The target is an NlpE N-terminal domain-containing protein from Pontibacter: MQILFILWMTLLPFLDTPTIAAAPTSVSSTGKNFCQIYGAVYLERDPLYKNTASYLVFLDEEEAFADMVVYRENNKLFADKEGIWYITPNRAFADHILYVTDKRNLADITVHFTDVRSSATCREQ

The starting nanobody, numbered sequentially along its chain, is: QLQLVESGGGLVQAGGSMRLSCAASRNFGPDYPGWHRQAPGKQRELVAKIRTKGAYTADSVKGRFTISRDNTKNTVYLQMNSLKVEDTAVYYCAAASAGGSEFYWGQGTQVTVSS

A model of the two together, with the target as the first chain:
């Protein structure tokens, strides 16, 4: 004489994740989408995970032609506005995942890292 | 290698206009052409750059300078209007290699804006 109502409601589901990823349509032609990137950034280099990245990036050694000049913060809390990134070694903690290409023409954006925070800027097309 | 030759510089009065041309030794293709300038005693700065579908101009010249390209002539242009004395500089044509990390620079052309 006991009605067994088992509530297994929720253990599972919403878990997952962000599997996440189909990279969103990172290159819209509104030139501002990548200019808004800040916070924790993971730089993906493994081709197997390329499709999980929001953008493809080329890392320019000179500032001259970069689409974006980025300052790398050492603390995520200070990566608090566009062009200020904390490069995380842990993909699970990234706010953004970017795949590093070896060819400028394959990239959605080109990025130069500066050591001067006030130089961080976006040169949106 | 990509060779770049600037032309069209010279002396102009403030408020005037000038057009710079940059002829390339071959098609730019997917390469990333642009214009830089260096005023006396200053660091070289990006003025404008162009991709196939879009252009950027620096805030200091926005609304006054326009970059364009003609792929059939392997040429990129900088139209400079409403020139100011502070626009006085050596102007360099440049391009970033699409398939690598190389940069190509012209010799520069002097632009002098007199008041």
């Amino acid at each position: 004489m006991q009605i067994l109502f088992i509530l297994w409601m929720t253990l599972l589901p919403f878990l997952d994740t962000p599997t996440i990823a189909a990279a969103p349509t990172s290159v819209s032609s509104t030139g501002k989408n990548f200019c808004q990137i800040y916070g924790a950034v993971y730089l993906e280099r493994d081709p197997l995970y390329k499709n999980t990245a929001s953008y493809l990036v080329f890392l320019d050694e000179e500032e001259a032609f970069a689409d974006m000049v980025v300052y790398r913060e050492n603390n995520k809390l200070f990566a608090d506005k566009e062009g200020i990134w904390y490069i995380t070694p842990n993909r699970a903690f990234a706010d953004h995942i970017l795949y590093v290409t070896d060819k400028r023409n394959l990239a959605d954006i080109t990025v130069h890292f500066t050591d001067v925070r006030s130089s961080a800027t976006c040169r949106e097309q | 290698q990509l060779q770049l030759v600037e032309s069209g510089g010279g002396l102009v009065q403030a408020g005037g206009s000038m057009r710079l041309s940059c002829a390339a030794s071959r098609n730019f293709g997917p390469d990333y052409p642009g214009w830089h300038r260096q005023a006396p005693g200053k660091q070289r700065e990006l003025v404008a750059k162009i991709r196939t579908k879009g252009a950027y101009t620096a805030d200091s010249v926005k609304g006054r300078f326009t970059i364009s390209r003609d792929n059939t002539k392997n040429t990129v242009y900088l139209q400079m209007n409403s020139l100011k004395v502070e626009d006085t500089a050596v102007y360099y044509c440049a391009a970033a290699s699409a398939g690598g990390s190389e940069f190509y620079w012209g010799q520069g052309t002097q632009v002098t804006v007199s008041s």

All structures and outcomes here come from computed predictions, and no affinity has been measured.

The first mutant carries G100→L in the nanobody's CDR3 loop, and it is a poorer predicted binder than the starting design. Neither can be placed reliably on the target, so there are no contacts to explain the difference. The starting design remains the current lead.

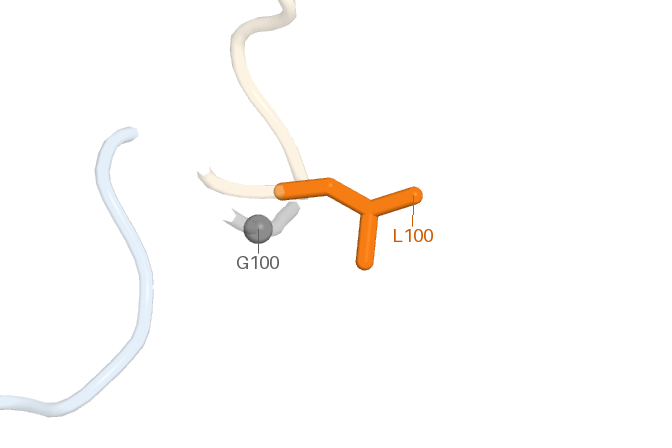
G100→L, with the old side chain in gray and the new in orange; target residues, blue in close-ups, are too distant to appear here. Only one of the repeated predictions is pictured each time, with dashes for its possible hydrogen bonds; the discussion ignores those that don't recur across predictions.

With F103→H, also in CDR3, the modelled interface improves. The nanobody now takes up a defined position, with H103 hydrogen bonding to the target's D60 and R104 and resting against its E62 and F65. Histidine keeps a flat ring but adds polar nitrogens, which plausibly suit this charged patch better than phenylalanine does. This mutant becomes the current lead.

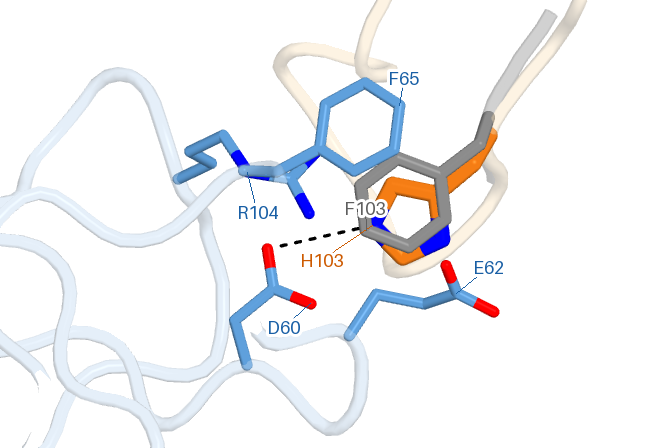
F103→H among target residues D60, E62, F65 and R104.

Combining R51→D and T52→S in CDR2 with S97→F in CDR3 is predicted to weaken binding sharply. In the current lead, R51 forms a salt bridge with target D67, the S97 backbone hydrogen bonds to target R104, and T52 has no consistent partner. An aspartate facing D67 could repel it, though the three replacements share the blame.

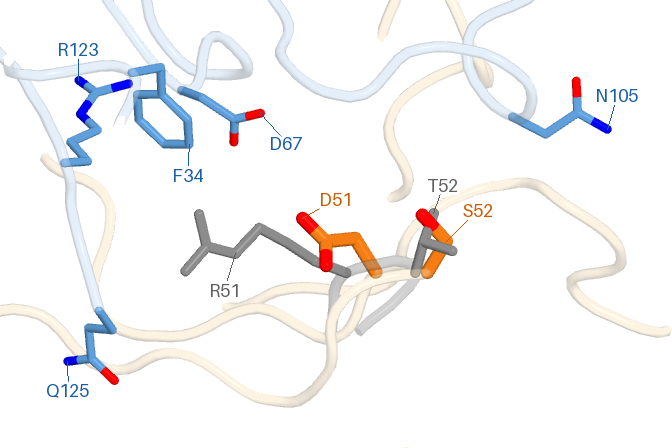
R51→D and T52→S overlaid on the earlier pose, with target F34, D67, N105, R123 and Q125.

T52→H on its own leaves predicted binding about the same. Neither threonine nor histidine keeps up a contact with the target, which probably explains the indifference. The current lead keeps T52.

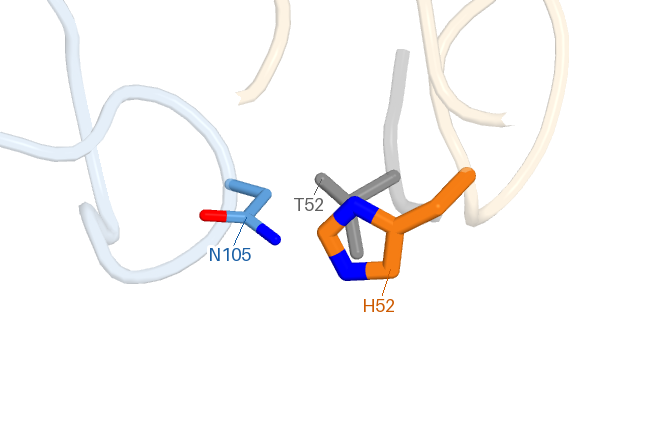
T52→H beside target N105.

G100→D makes little difference to the modelled interface. Position 100 hydrogen bonds to target R104 through its backbone, which aspartate can do as well as glycine. The binder's Y32 loses contact with target N105 at no evident net cost, and the replacement is not carried forward.

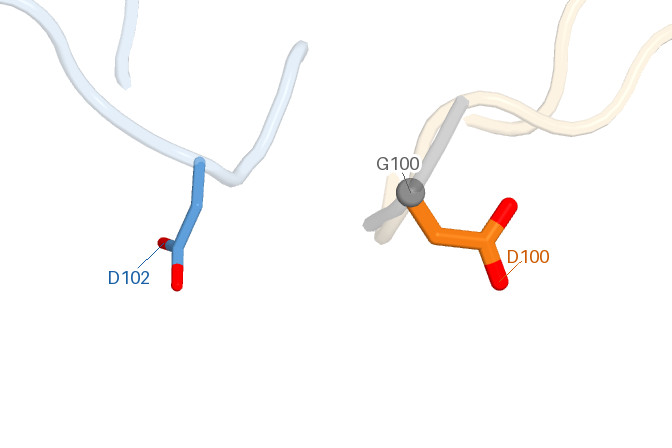
G100→D near target D102.

Predicted binding is weaker with S97→L. The serine's backbone hydrogen bonds to target R104, whereas the mutant has no dependable placement. Leucine has the same backbone atoms, so its larger, nonpolar side chain may be disturbing the loop shape that presents them.

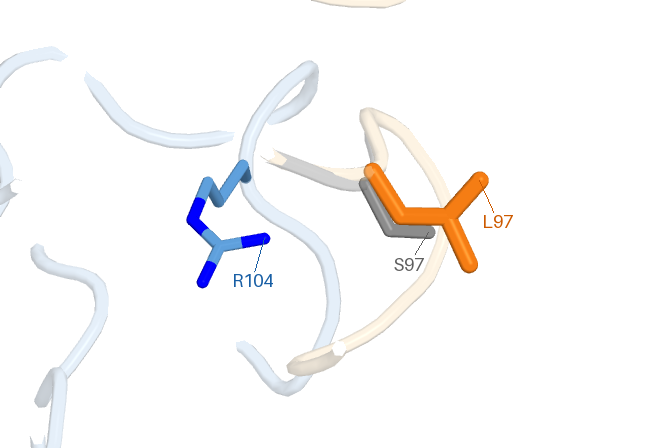
S97→L next to target R104.

The CDR2 replacement K49→R leaves predicted binding essentially unchanged. Like lysine, arginine forms a salt bridge with target D67 and a hydrogen bond to the backbone of target F65. Contacts from the binder's Y32 to target N105 and from its T57 to target Q125 drop out, and the current lead stays as it is.

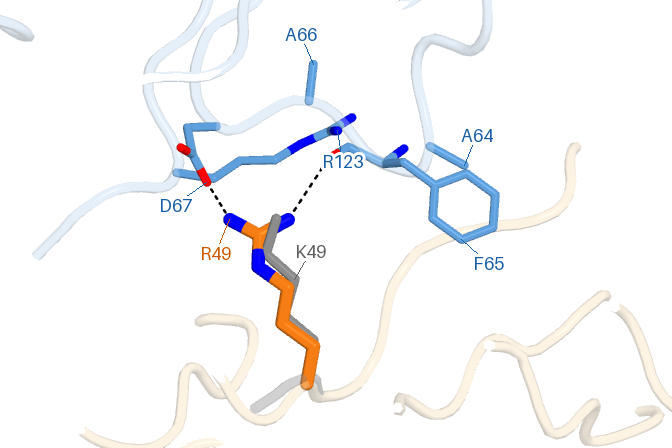
K49→R, with the old binder overlaid on the new pose, near target A64, F65, A66, D67 and R123.

At the same position, K49→Q is predicted to diminish binding. Glutamine can donate hydrogen bonds but cannot form the salt bridge with target D67, and the mutant no longer docks convincingly. Since arginine is tolerated, positive charge seems to be what matters here.

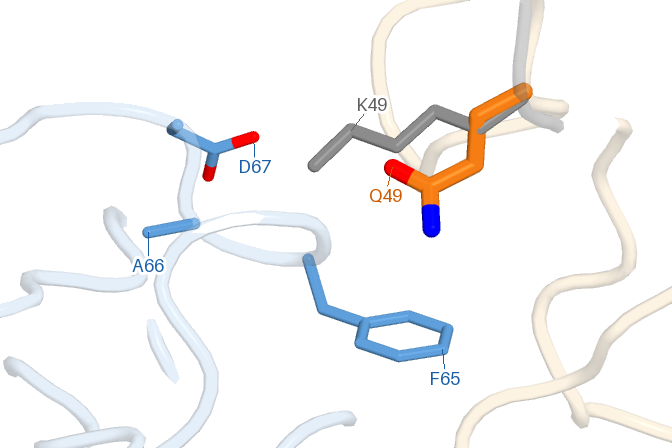
K49→Q with target F65, A66 and D67.

The next mutant joins Y56→L in CDR2 with A94→L and Y104→N in CDR3, and the modelled interface deteriorates greatly. In the current lead, Y56 lies along target R123, E124 and Q125, A94 sits against target F65, and Y104 makes no lasting contact. Losing the broad ring at 56 or crowding target F65 could each be costly, but the effects cannot be separated.

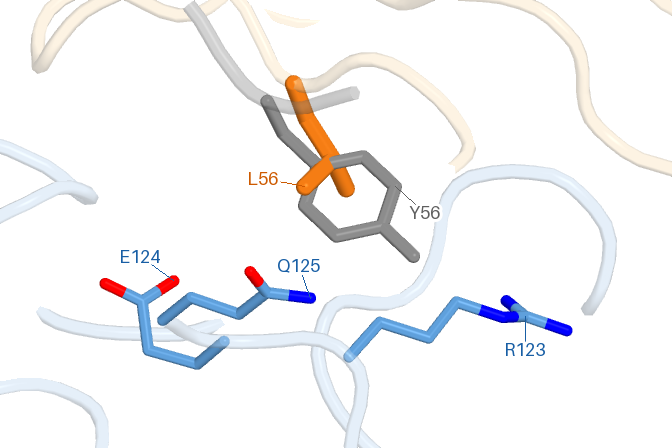
Y56→L alongside target R123, E124 and Q125.

A98→W gives a much poorer predicted binder. The alanine nestles against target N105 and makes backbone-to-backbone hydrogen bonds with target R104 and N105. Such bonds need the two chains close together, which probably leaves no room for tryptophan.

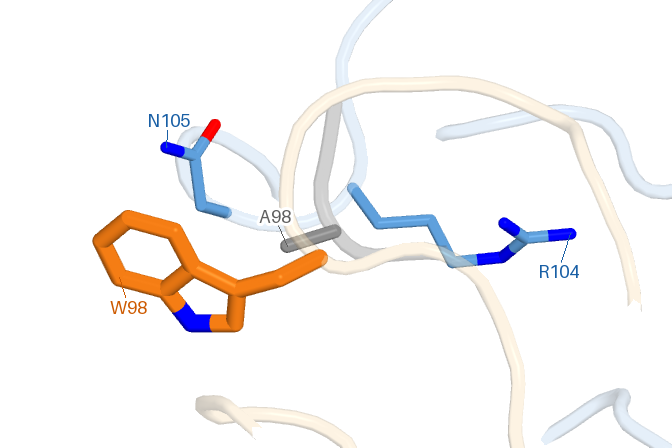
A98→W beside target R104 and N105.

When K49→H, T57→Y and A96→Y are made together, predicted binding is far weaker. The original residues all reach the target: K49 pairs with its D67, the T57 backbone bonds to its Q125, and A96 fits against its F65 and R104. A mostly uncharged histidine at 49 and a bulky ring at 96 are both plausible causes, though neither is tested alone.

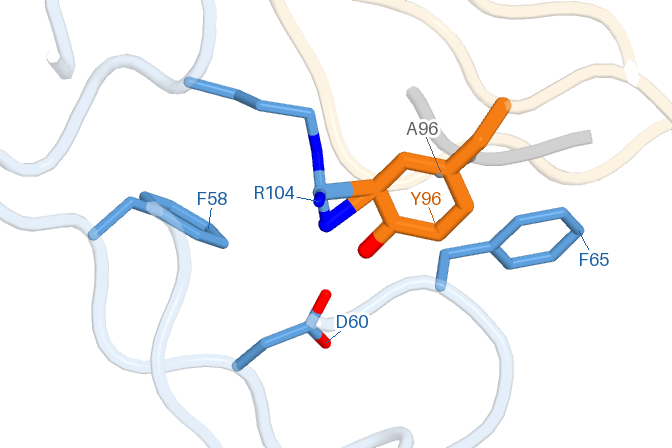
A96→Y among target F58, D60, F65 and R104.

Y32→E in CDR1, A55→T in CDR2 and H103→T in CDR3 are together predicted to strengthen binding. T103 gives up histidine's hydrogen bonds to target D60 and R104, forms one to target E62, and stays against target F65. E32 keeps the tyrosine's contact with target R104 but not N105, while position 55 still only grazes target Q125.

The nanobody also shifts. Its P30 now meets target N105, and its H36 touches target F65 and hydrogen bonds to the backbone of target A64. In exchange, it loses the T57 bond to target Q125, the A98 bond to target N105 and the W105 contact with target F65. No single replacement can take the credit, and all three pass into the current lead.

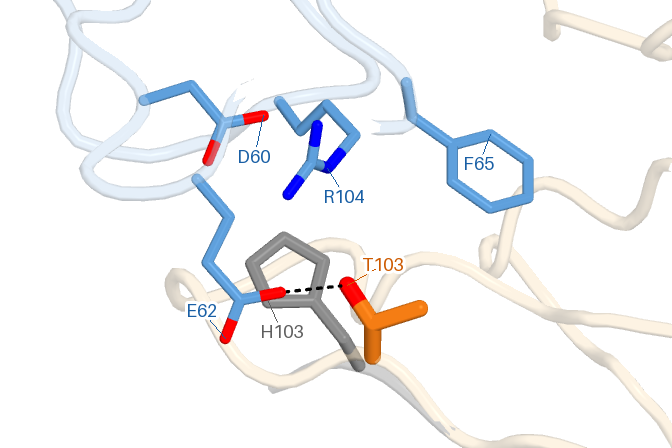
H103→T with target D60, E62, F65 and R104.

On this new background, G100→L is predicted to diminish binding severely. The glycine's backbone bonds to target R104, while the leucine mutant has no well-defined binding position. Aspartate was tolerated earlier, so the trouble may lie in leucine's greasy bulk more than in the loss of glycine.

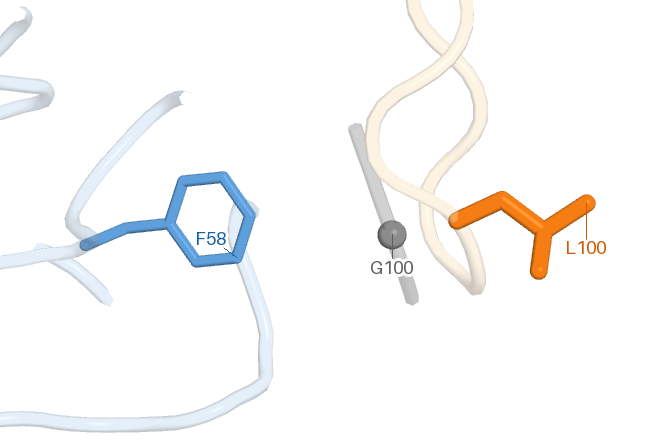
G100→L overlaid on the earlier pose, near target F58.

A mutant with T52→S, A96→W and A98→N is a far poorer predicted binder. T52 only brushes target N105, but A96 is tucked against target F65 and R104, and A98 holds to the backbone of target R104. Enlarging the alanines is the likelier cause, in keeping with A98→W, although this mutant cannot establish that.

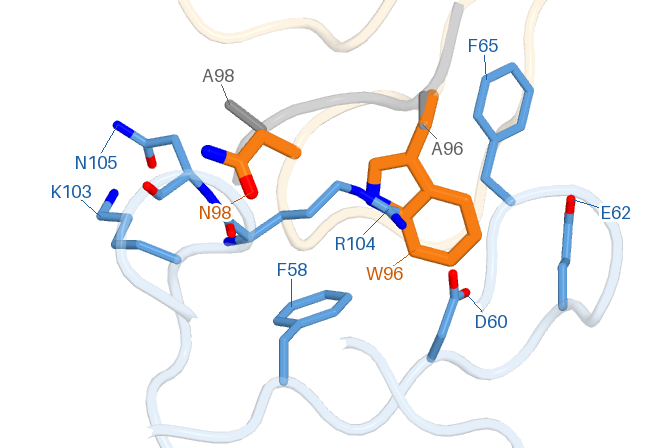
A96→W and A98→N overlaid on the earlier pose, with target residues including F65, R104 and N105.

With A96→G alone, the modelled interface deteriorates sharply. Glycine removes just a methyl group from a residue that contacts target F65 and R104. That may leave a gap or make the loop too flexible, so being small is evidently not enough here.

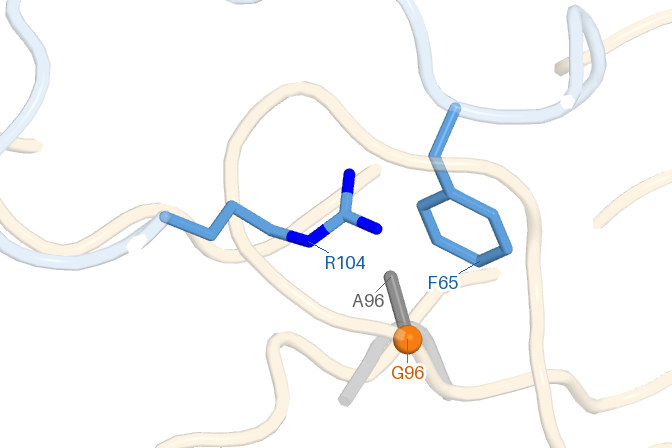
A96→G overlaid on the earlier pose, beside target F65 and R104.

G34→L, R51→P and Y56→D in combination are predicted to weaken binding greatly. In the current lead, R51 pairs with target D67 and hydrogen bonds to the backbone of target R104, A107 and D108, none of which a proline side chain can do. Y56 leans on target R123, and G34 just reaches target F65. Losing the arginine is a likely cause, but the other replacements may contribute.

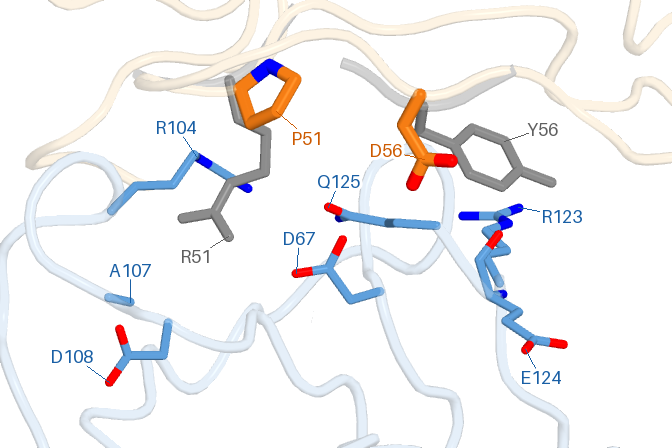
R51→P and Y56→D overlaid on the earlier pose, with target residues including D67, R104, A107, D108 and R123.

T103→I is predicted to boost binding substantially. The hydrogen bond to target E62 disappears, and isoleucine instead presses against both E62 and F65 of the target. It branches like threonine but offers more nonpolar surface, probably a better match for the phenyl ring and the glutamate's carbon chain. Shape may count too, since phenylalanine fared worse than histidine on the starting background. I103 joins the current lead.

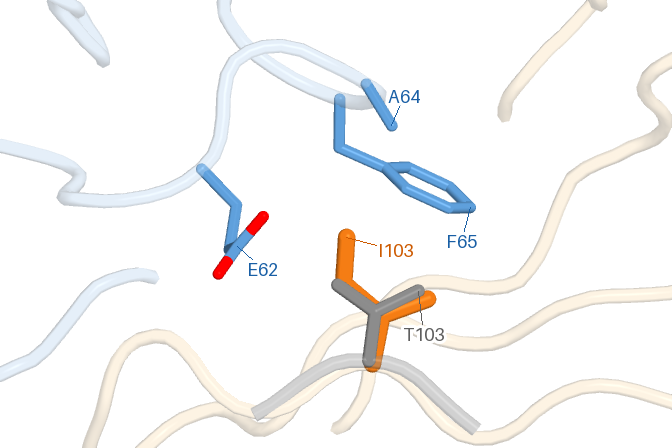
T103→I next to target E62, A64 and F65.

Predicted binding is much weaker when R51→Y, A98→Y and G100→M are introduced together. Tyrosine at 51 cannot reproduce arginine's salt bridge to target D67, and the other replacements add bulk where the CDR3 backbone bonds to target R104. Any of these could explain why the mutant fails to settle on the target.

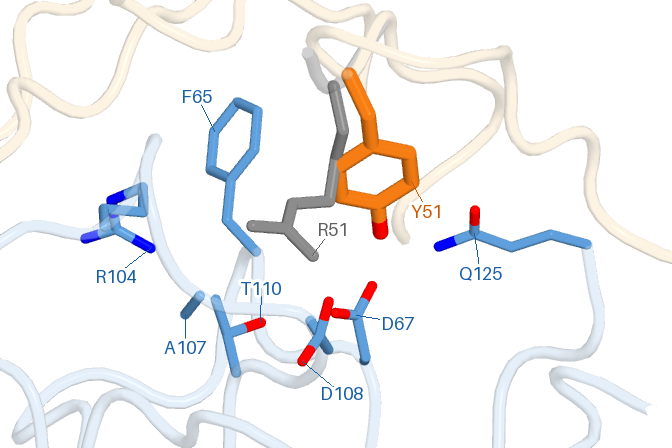
R51→Y overlaid on the earlier pose, with target residues including D67, R104, A107 and D108.

The best design overall carries Y32→E, A55→T and F103→I relative to the start. It is a far better predicted binder, with a confidently modelled interface: QLQLVESGGGLVQAGGSMRLSCAASRNFGPDEPGWHRQAPGKQRELVAKIRTKGTYTADSVKGRFTISRDNTKNTVYLQMNSLKVEDTAVYYCAAASAGGSEIYWGQGTQVTVSS

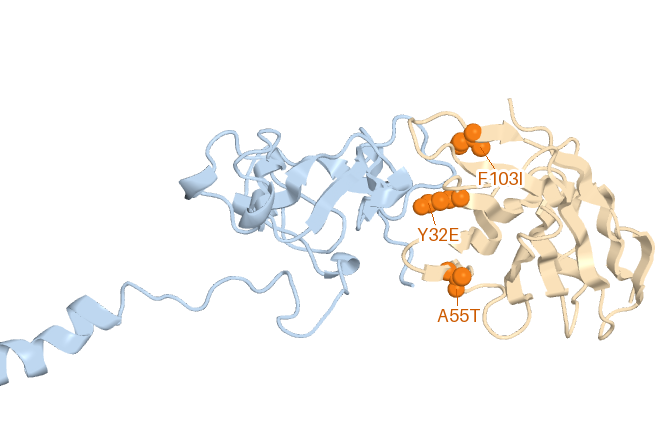
The final complex, with the target in pale blue, the binder in pale orange and side chains that differ from the start as orange spheres.

The predictions favor a binder that surrounds target F65 with closely fitting side chains, here H36, A94, A96 and I103. The clearest evidence is for isoleucine over threonine at 103 and alanine over glycine at 96. They also favor positive charge facing target D67, from lysine or arginine at binder position 49 and probably arginine at 51, which is only ever replaced alongside other residues. The binder's K53 pairs with target D108, S101 bonds to target D60 and E61, and Y56 lies against target R123 and E124, although no mutant isolates their contributions.

Around target R104 and N105, the models favor a close approach by the CDR3 backbone, with small residues such as S97, A98 and G100. The changes to avoid are bulky side chains at 97 and 98, and probably at 96, along with leucine at 100, glycine at 96 and loss of the positive charge opposite target D67.